# A helical minibinder against a Vibrio DUF386 protein

The surface covered in this study belongs to a DUF386 domain-containing protein from Vibrio. It spans a helix, the loop that follows it and a neighboring strand, and it mixes aromatic and aliphatic side chains with polar groups and exposed backbone. A 63-residue minibinder lies across it, using its second and third helices.

Target sequence: MILGNLNDINLKNDIPEQIWNALKFVRDNDLNKLDDGRYNIDGDNLFINVMTVDSVSKDSKSCELHRNYADIQILIEGEELMEYATSREEFLPVTEYDATNDFQSINPTGGVSTLILKPNMFAVFYPNEPHKPTCFINEIKTIRKAVLKVHTNFLQKLI

Starting binder sequence: SNVKVELNGVEFTLDEAKAKVAAEPSKYGIAVLKYGNKLGNDPKYADAVKEAQAVLVRAYFDQ

Structure prediction before any mutation:
Amino acid sequence: MILGNLNDINLKNDIPEQIWNALKFVRDNDLNKLDDGRYNIDGDNLFINVMTVDSVSKDSKSCELHRNYADIQILIEGEELMEYATSREEFLPVTEYDATNDFQSINPTGGVSTLILKPNMFAVFYPNEPHKPTCFINEIKTIRKAVLKVHTNFLQKLI
Amino acid sequence: SNVKVELNGVEFTLDEAKAKVAAEPSKYGIAVLKYGNKLGNDPKYADAVKEAQAVLVRAYFDQ
């Protein structure tokens, strides 16, 4: 897991090259100029989902994990609480793995940490890292966020 | 390419669009993302748009 800020002048040196390269459009452009929807960068290997959603109670849902994609979760507007677990193997399944959507709901057993995001902050969740995004801090808020989906094929590319 | 490329309200050939993106990536970055979204969702143009967007993304990254 990586917690970062798009405005950090040291960001290039502090993150893996593949994550830096995946962030090129997001780093260089104002995402507020994009409507909600999916934007492909390299087909299914690298794409952005831009969304406007209401945050929910962290207790109202389970953690999620992906096997074939890293998530780069970027807050555009509002405020967001996320939970994550560093243990990729200590969980109880809530659902079976959905290979079509690359998705599984789980409950971590090895402990959970809390992230608070402000606009321009991002969190990177690698494949099999449990995370619970889109939670409110104190009360339900409408937030705008982008989820950059980075396939393991892209993570393995040399730039 | 037969696919016309609209960037920031202006229509280009693919070769012209490639040159514009390479020369002015900060001006055209959002436009490259929007191009793939609008026409890529139309089944009639999906393959041609994927190919054209790949050219534009390459030009964006190479500069």

All structures and effects described here come from computational prediction, and real binding may differ. Each candidate is made from, and compared with, the best design so far, called the reference. Edits always refer to the binder.

## Candidate 1: L33T

Leu33, in the binder's second helix, rests against the target's Phe25, Tyr39, Ile41 and Ile48. With threonine in its place, predicted affinity is lower. The model no longer places the binder with confidence. Threonine is shorter and partly polar, and probably cannot fill this hydrophobic patch.

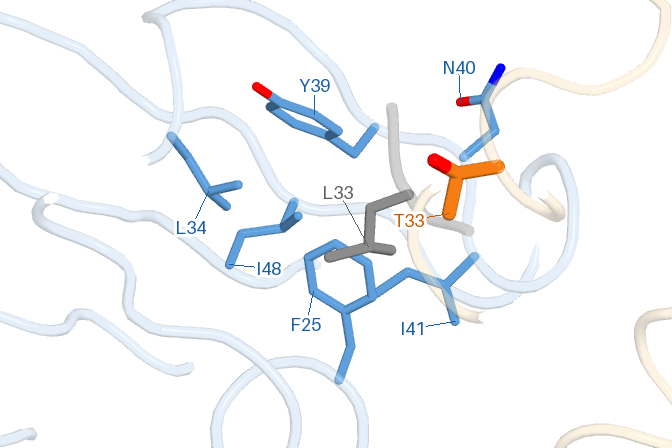
L33T beside target Phe25, Tyr39, Ile41 and Ile48, with the old side chain in gray, the new one in orange and target residues in blue. These views use one predicted model apiece and draw its polar contacts as dashes; only those that persist from model to model count as bonds in the text.

## Candidate 2: L33N

The same leucine, with its four hydrophobic neighbors, becomes asparagine. The modelled interaction gets weaker, and no reliable binding geometry emerges. Asparagine is close to leucine in shape, but burying its amide among nonpolar groups would cost hydrogen bonds to water with little in return.

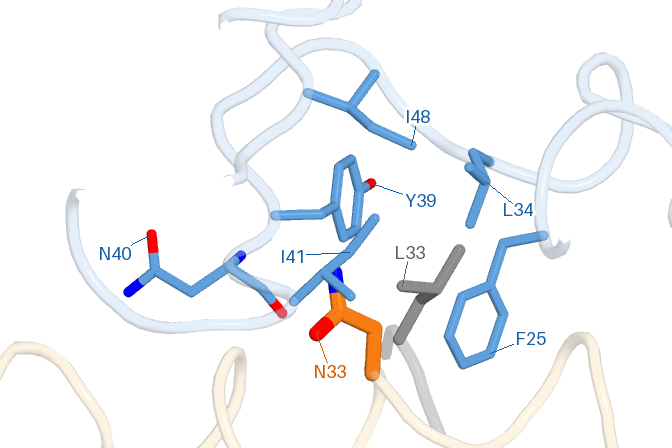
L33N, laid onto the earlier design's pose, near target Phe25, Tyr39, Ile41 and Ile48.

## Candidate 3: L33F

Phenylalanine now replaces binder Leu33 against the target's Phe25, Tyr39, Ile41 and Ile48. Predicted affinity is much lower, and the binder's placement is uncertain. Hydrophobicity alone appears insufficient: a broad, rigid ring may not fit where a branched aliphatic chain does.

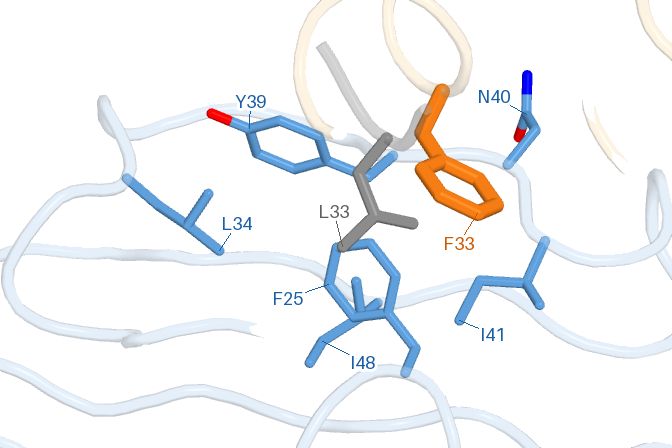
L33F among target Phe25, Tyr39, Ile41 and Ile48.

## Candidate 4: G29E

Gly29, in the binder's second helix, only grazes the target's Phe25 and Asn29. Changing it to glutamate makes the modelled interaction much weaker, leaving no dependable pose. Glycine may allow a close approach that a side chain obstructs, and the added charge could also be repelled by target Asp28.

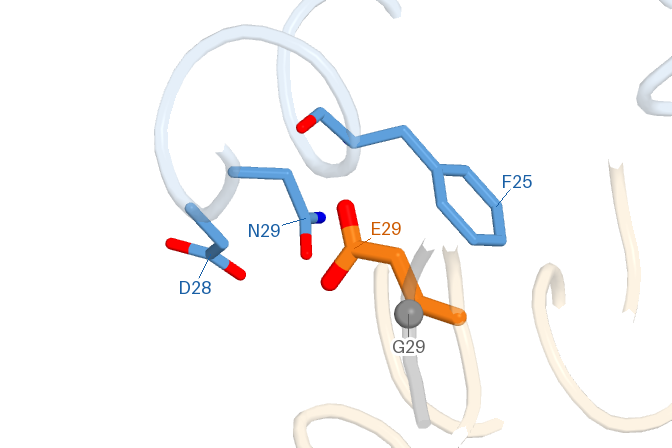
G29E, laid onto the earlier design's pose, near target Phe25, Asp28 and Asn29.

## Candidate 5: Y60E

Tyr60, in the binder's third helix, lies against target Lys24 and Phe25 and hydrogen-bonds to Asp28 and Asn29. Glutamate here gives a far lower predicted affinity. The model cannot settle on a complex, plausibly because the aromatic surface is gone and a carboxylate faces the acidic Asp28.

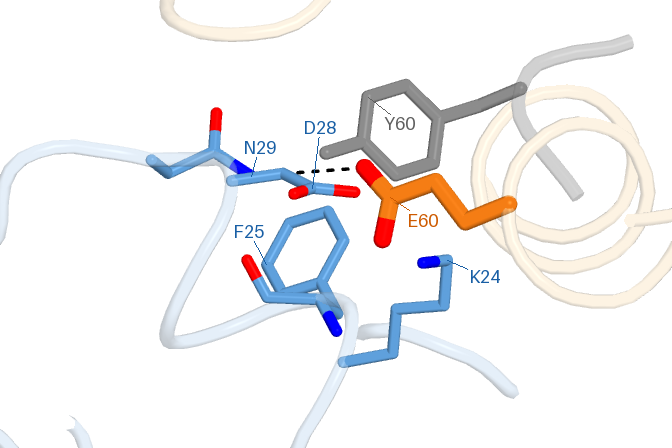
Y60E beside target Lys24, Phe25, Asp28 and Asn29.

## Candidate 6: L33S, Y60W and F61L

Three binder residues that touch target Phe25 change together: Leu33, Tyr60 and Phe61, the last two also contacting target Lys24. The modelled interaction gets much weaker, with no trustworthy pose. Serine shortens the side chain at 33, tryptophan lacks tyrosine's hydroxyl, and leucine removes a ring, but their separate effects cannot be resolved.

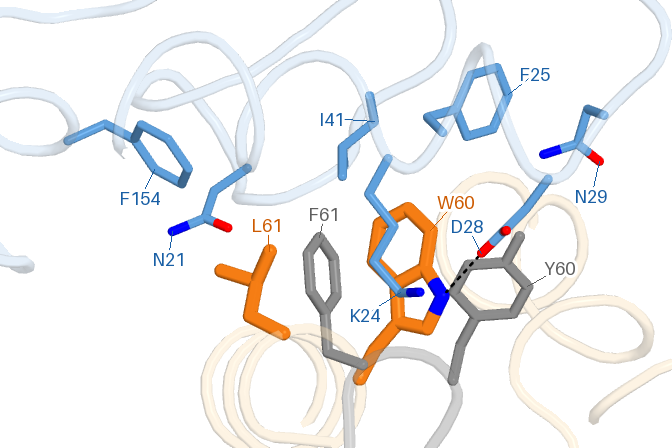
Y60W and F61L near target Asn21, Lys24, Phe25, Asp28 and Asn29.

## Candidate 7: Q53M

Gln53, in the binder's third helix, hydrogen-bonds to the backbone of target Asn40. With methionine there, predicted affinity is higher, and this candidate becomes the reference. Met53 only brushes target Asn40 and Ile41, while binder Asn37 gains a hydrogen bond to the backbone of target Arg38. The benefit may come from a small resettling of the binder more than from methionine's own contacts.

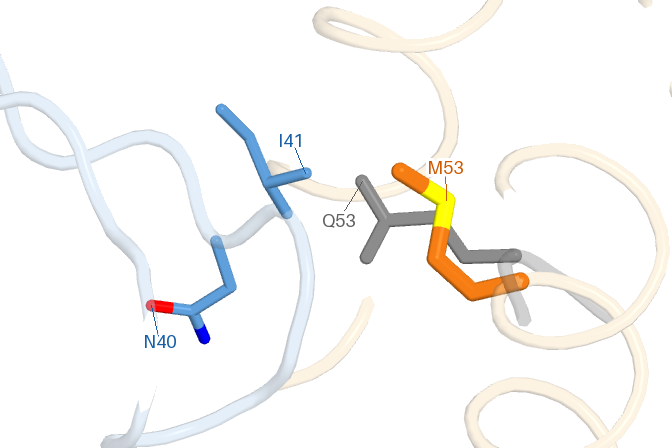
Q53M next to target Asn40 and Ile41.

## Candidate 8: N37Q, V55A and D62E

Asn37, in the binder's second helix, bonds to the target's Arg38 backbone and leans on Tyr39. Binder Val55, in the third helix, and Asp62, in the tail, have no steady partners. The modelled interaction gets stronger, and all three edits are carried forward.

Gln37 keeps both contacts, Ala55 makes none, and Glu62 just reaches target Ile159. Binder Ser26, Met53 and Leu56 now pack against target Asp28, Ile41 and Phe25, respectively, while a few other contacts lapse. The interface seems to adjust as a whole, and no single edit can be credited.

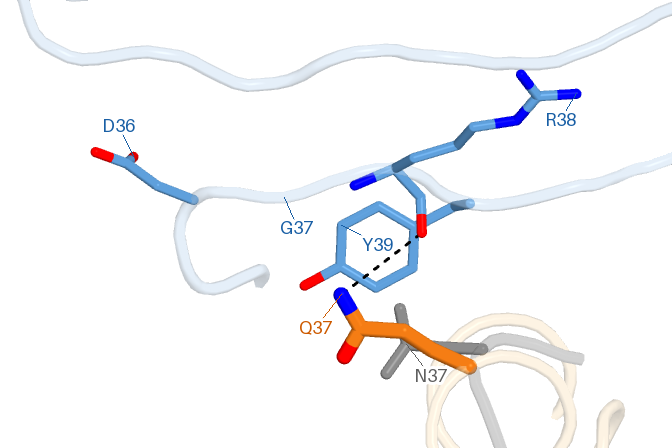
N37Q beside target Gly37, Arg38 and Tyr39.

## Candidate 9: G29Y, I30K and L56T

In the reference, binder Gly29 skims target Asn29, Ile30 sits against target Asn29 and Leu34, and Leu56 touches target Phe25. Together these edits leave predicted affinity far lower and the pose unresolved. Crowding at 29 would agree with the G29E result, but charge at 30 or lost nonpolar surface at 56 could matter as much.

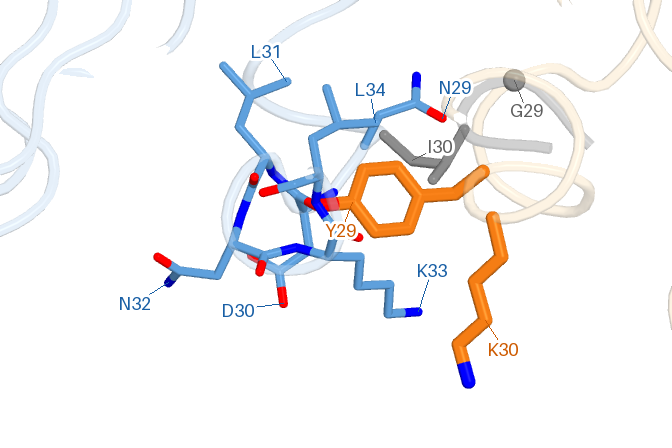
I30K and G29Y, laid onto the earlier design's pose, near target Asn29, Leu31, Lys33 and Leu34.

## Candidate 10: K34E

Lys34, in the binder's second helix, hydrogen-bonds to the backbone of target Lys33 and lies along target Leu34. On reversing its charge, the modelled interaction gets much weaker. Glu34 makes only glancing contact with target Lys33, Leu34 and Tyr39, and binder Leu56 loses target Phe25. Lysine can donate a hydrogen bond to a backbone carbonyl and glutamate cannot, which probably explains part of the loss.

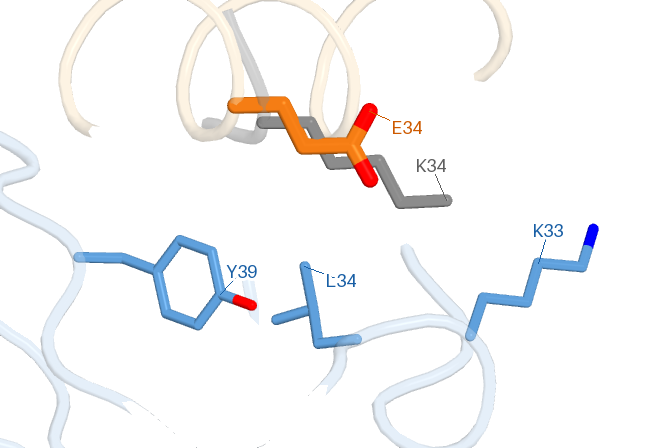
K34E beside target Lys33, Leu34 and Tyr39.

## Candidate 11: L33F

Phenylalanine is tried at binder position 33 in the current reference, where leucine contacts target Phe25, Leu34 and Tyr39. Predicted affinity is again much lower, with no confident placement. The intervening edits do not appear to have made room for a ring.

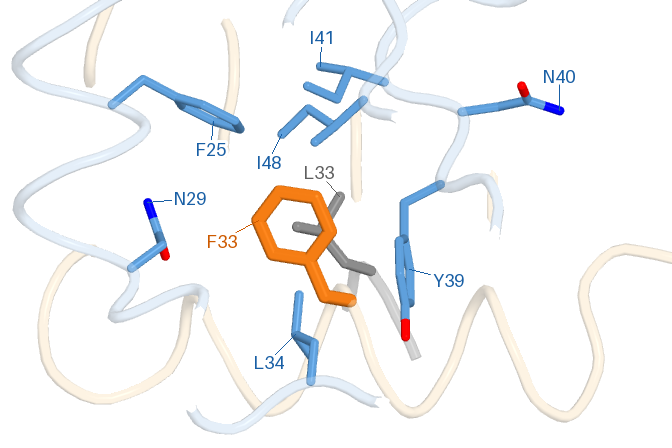
L33F among target Phe25, Leu34, Tyr39 and Ile41.

## Candidate 12: L56Y

Leu56, in the binder's third helix, packs against target Phe25. Tyrosine in its place makes the modelled interaction far weaker. Tyr56 still touches Phe25, but binder Val57 moves from target Ile41 to Asp42, and Tyr60 loses its hydrogen bond to target Asn29. The bulkier side chain probably nudges the helix out of position.

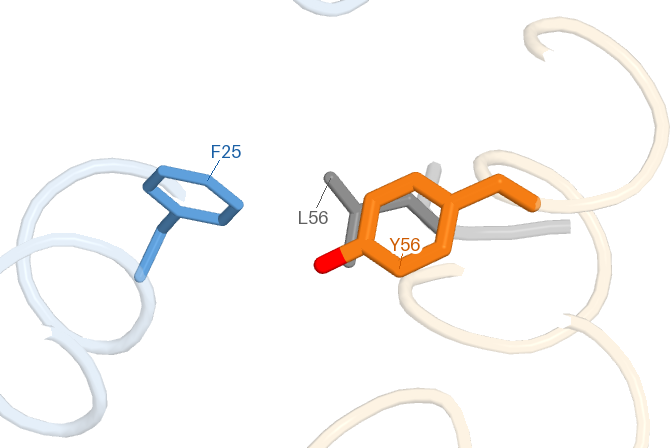
L56Y against target Phe25.

## Candidate 13: V57K

Val57, on the same binder helix, contacts target Ile41. Predicted affinity is lower with lysine here. Lys57 reaches target Phe154 and forms a salt bridge with Asp42, but it gives up Ile41, and the bond from binder Tyr60 to target Asn29 disappears. A new ion pair, which must compete with water, seems not to repay those losses.

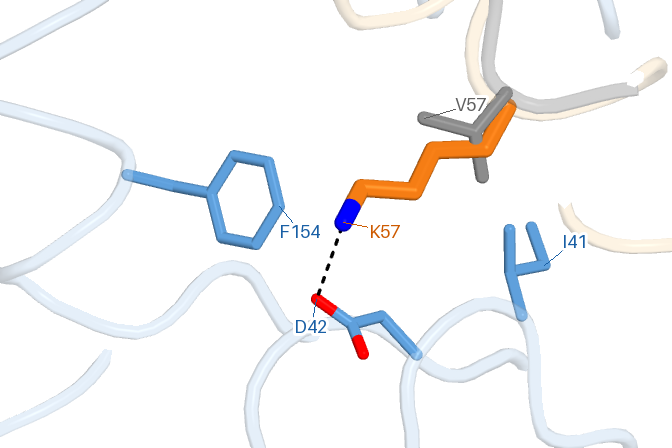
V57K near target Ile41, Asp42 and Phe154.

## Candidate 14: Y60N

Binder Tyr60 covers target Lys24, Phe25 and Asp28 and hydrogen-bonds to Asp28 and Asn29. When it becomes asparagine, the modelled interaction gets weaker. Asn60 retains only Phe25, and binder Gln37 loses its bond to the target's Arg38 backbone. Asparagine can form hydrogen bonds, but is probably too short to reach tyrosine's partners.

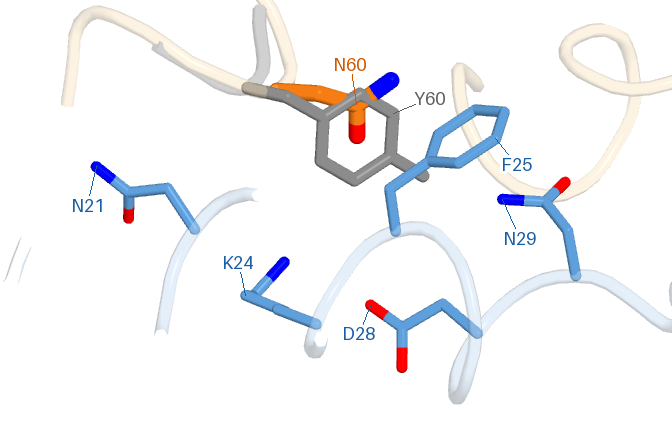
Y60N beside target Lys24, Phe25, Asp28 and Asn29.

## Candidate 15: I30H, K34Q and Q37F

These edits run along one face of the binder's second helix. Ile30 touches target Asn29 and Leu34, while Lys34 and Gln37 bond to the backbone of target Lys33 and Arg38. Predicted affinity is lower for the combination.

The binder shifts. His30 makes a backbone hydrogen bond to target Asn29, Gln34 has only faint contacts, and Phe37 lies on target Asp35, Gly37 and Tyr39. The new contacts apparently do not make up for the two lost bonds and reduced packing by the third helix, though no one edit can be blamed.

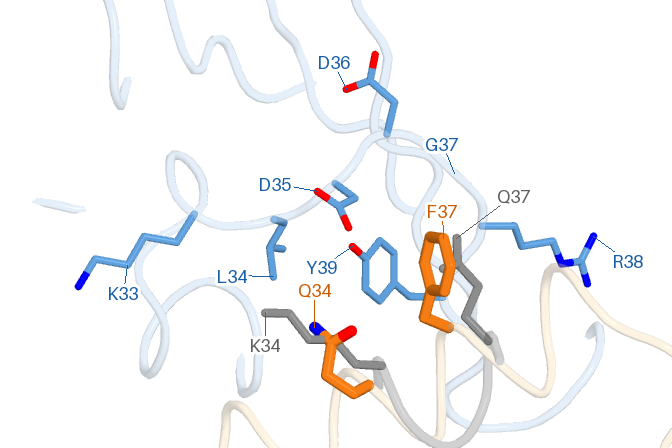
Q37F and K34Q along the target segment from Lys33 to Tyr39.

## Candidate 16: V10E, Q37N and E62D

Val10, in the binder's second strand, has no steady target contact. Gln37 engages target Arg38 and Tyr39, and Glu62 grazes target Ile159. With the three edits, the modelled interaction gets weaker. Asn37 keeps its partners, while Glu10 and Asp62 have none. Binder Lys34 loses its hydrogen bond and Met53 leaves target Ile41, suggesting an indirect effect whose source is not isolated.

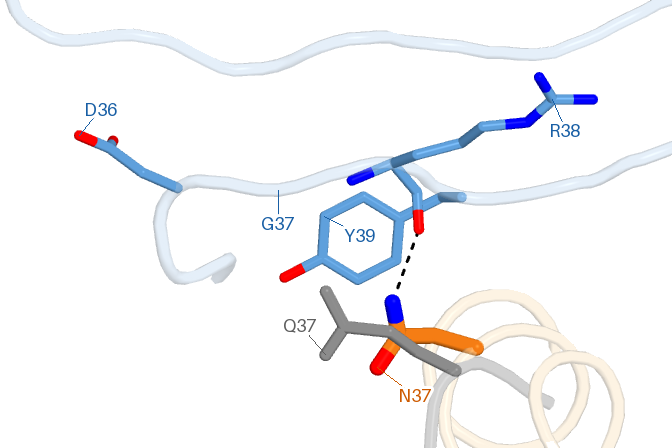
Q37N beside target Gly37, Arg38 and Tyr39.

## Candidate 17: E62A

Binder Glu62, which makes only that marginal contact with target Ile159, becomes alanine. Predicted affinity is much lower. Ala62 has no steady partner, and binder Ser26, Met53 and Leu56 lose their packing on the target. The contacts at position 62 do not explain so large a change.

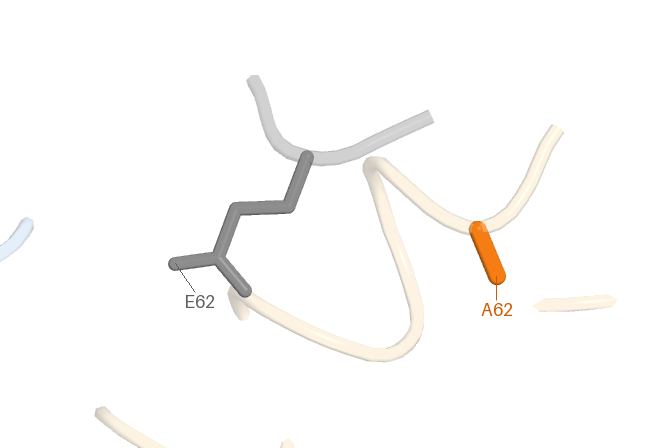
E62A, with the old binder laid onto the new pose and no target residue close enough to be drawn.

## Candidate 18: A52L

Ala52, in the binder's third helix, has no steady contact with the target. With leucine there, the modelled interaction gets stronger, and the edit joins the reference. Leu52 has no steady target partner either, so the contacts offer no explanation. It may improve packing within the binder.

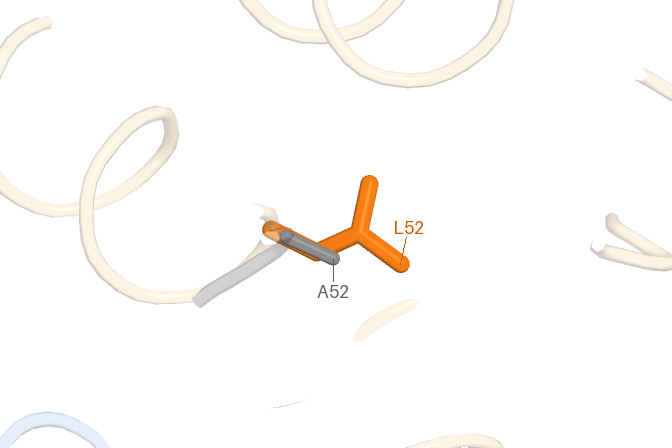
A52L, with no target residue close enough to be drawn.

## Candidate 19: M53Q

Binder Met53, which packs against target Ile41, returns to the original glutamine. Predicted affinity is higher, and the edit is kept. Gln53 touches target Asn40 and again hydrogen-bonds to its backbone, while binder Phe61 gains contact with target Gln18. Since the opposite edit helped in candidate 7, the preference here probably depends on the surrounding sequence.

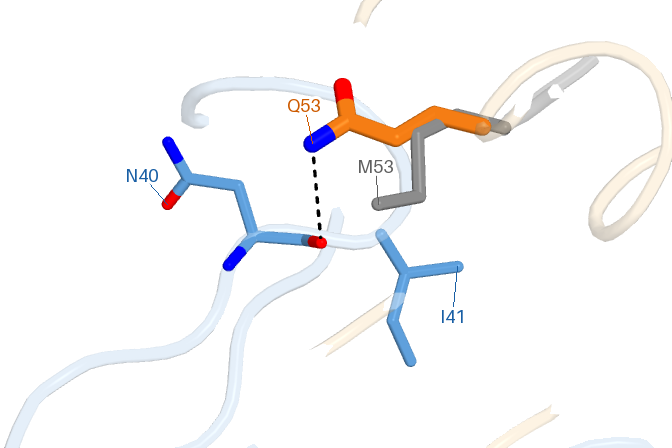
M53Q next to target Asn40 and Ile41.

## The resulting design

Candidate 19 is the best overall, with a confidently modelled interface and a far higher predicted affinity than the start. It differs from the start by N37Q, A52L, V55A and D62E.

Final binder sequence: SNVKVELNGVEFTLDEAKAKVAAEPSKYGIAVLKYGQKLGNDPKYADAVKELQAALVRAYFEQ

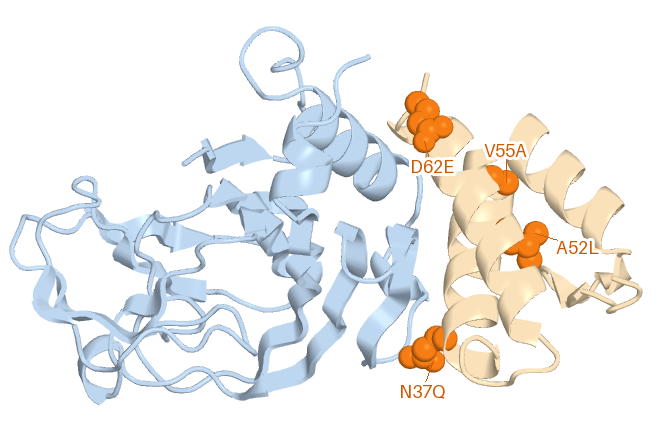
The whole final complex, with the target in pale blue, the binder in pale orange and side chains that differ from the start as orange spheres.

## What the target asks of a binder

The predictions favor close-fitting aliphatic side chains over the target's hydrophobic center. Binder Leu33 covers target Phe25, Leu34 and Tyr39, and both polar and aromatic replacements fare worse. Binder Leu56 and Val57 meet target Phe25 and Ile41. Binder Ile30 packs against the target's loop, and Phe61 against its Gln18, Asn21, Ala22, Leu46 and Phe154, though neither was edited alone.

Around this center, the predictions favor hydrogen-bonding side chains with enough reach. Binder Tyr60 combines a ring on target Phe25 with bonds to Asp28 and Asn29, and Lys34 bonds to the target's Lys33 backbone. Binder Gln37 ends up bonded to target Tyr39, and Gln53 to the Asn40 backbone, although the choice at 53 depends on context. Leucine at 52 and glutamate at 62 are also favored, for reasons the contacts leave unclear.

The model disfavors replacing binder Gly29 with a large side chain, rings at 33 or 56, glutamate at 34 or 60, and trading the nonpolar contact at 57 for a salt bridge.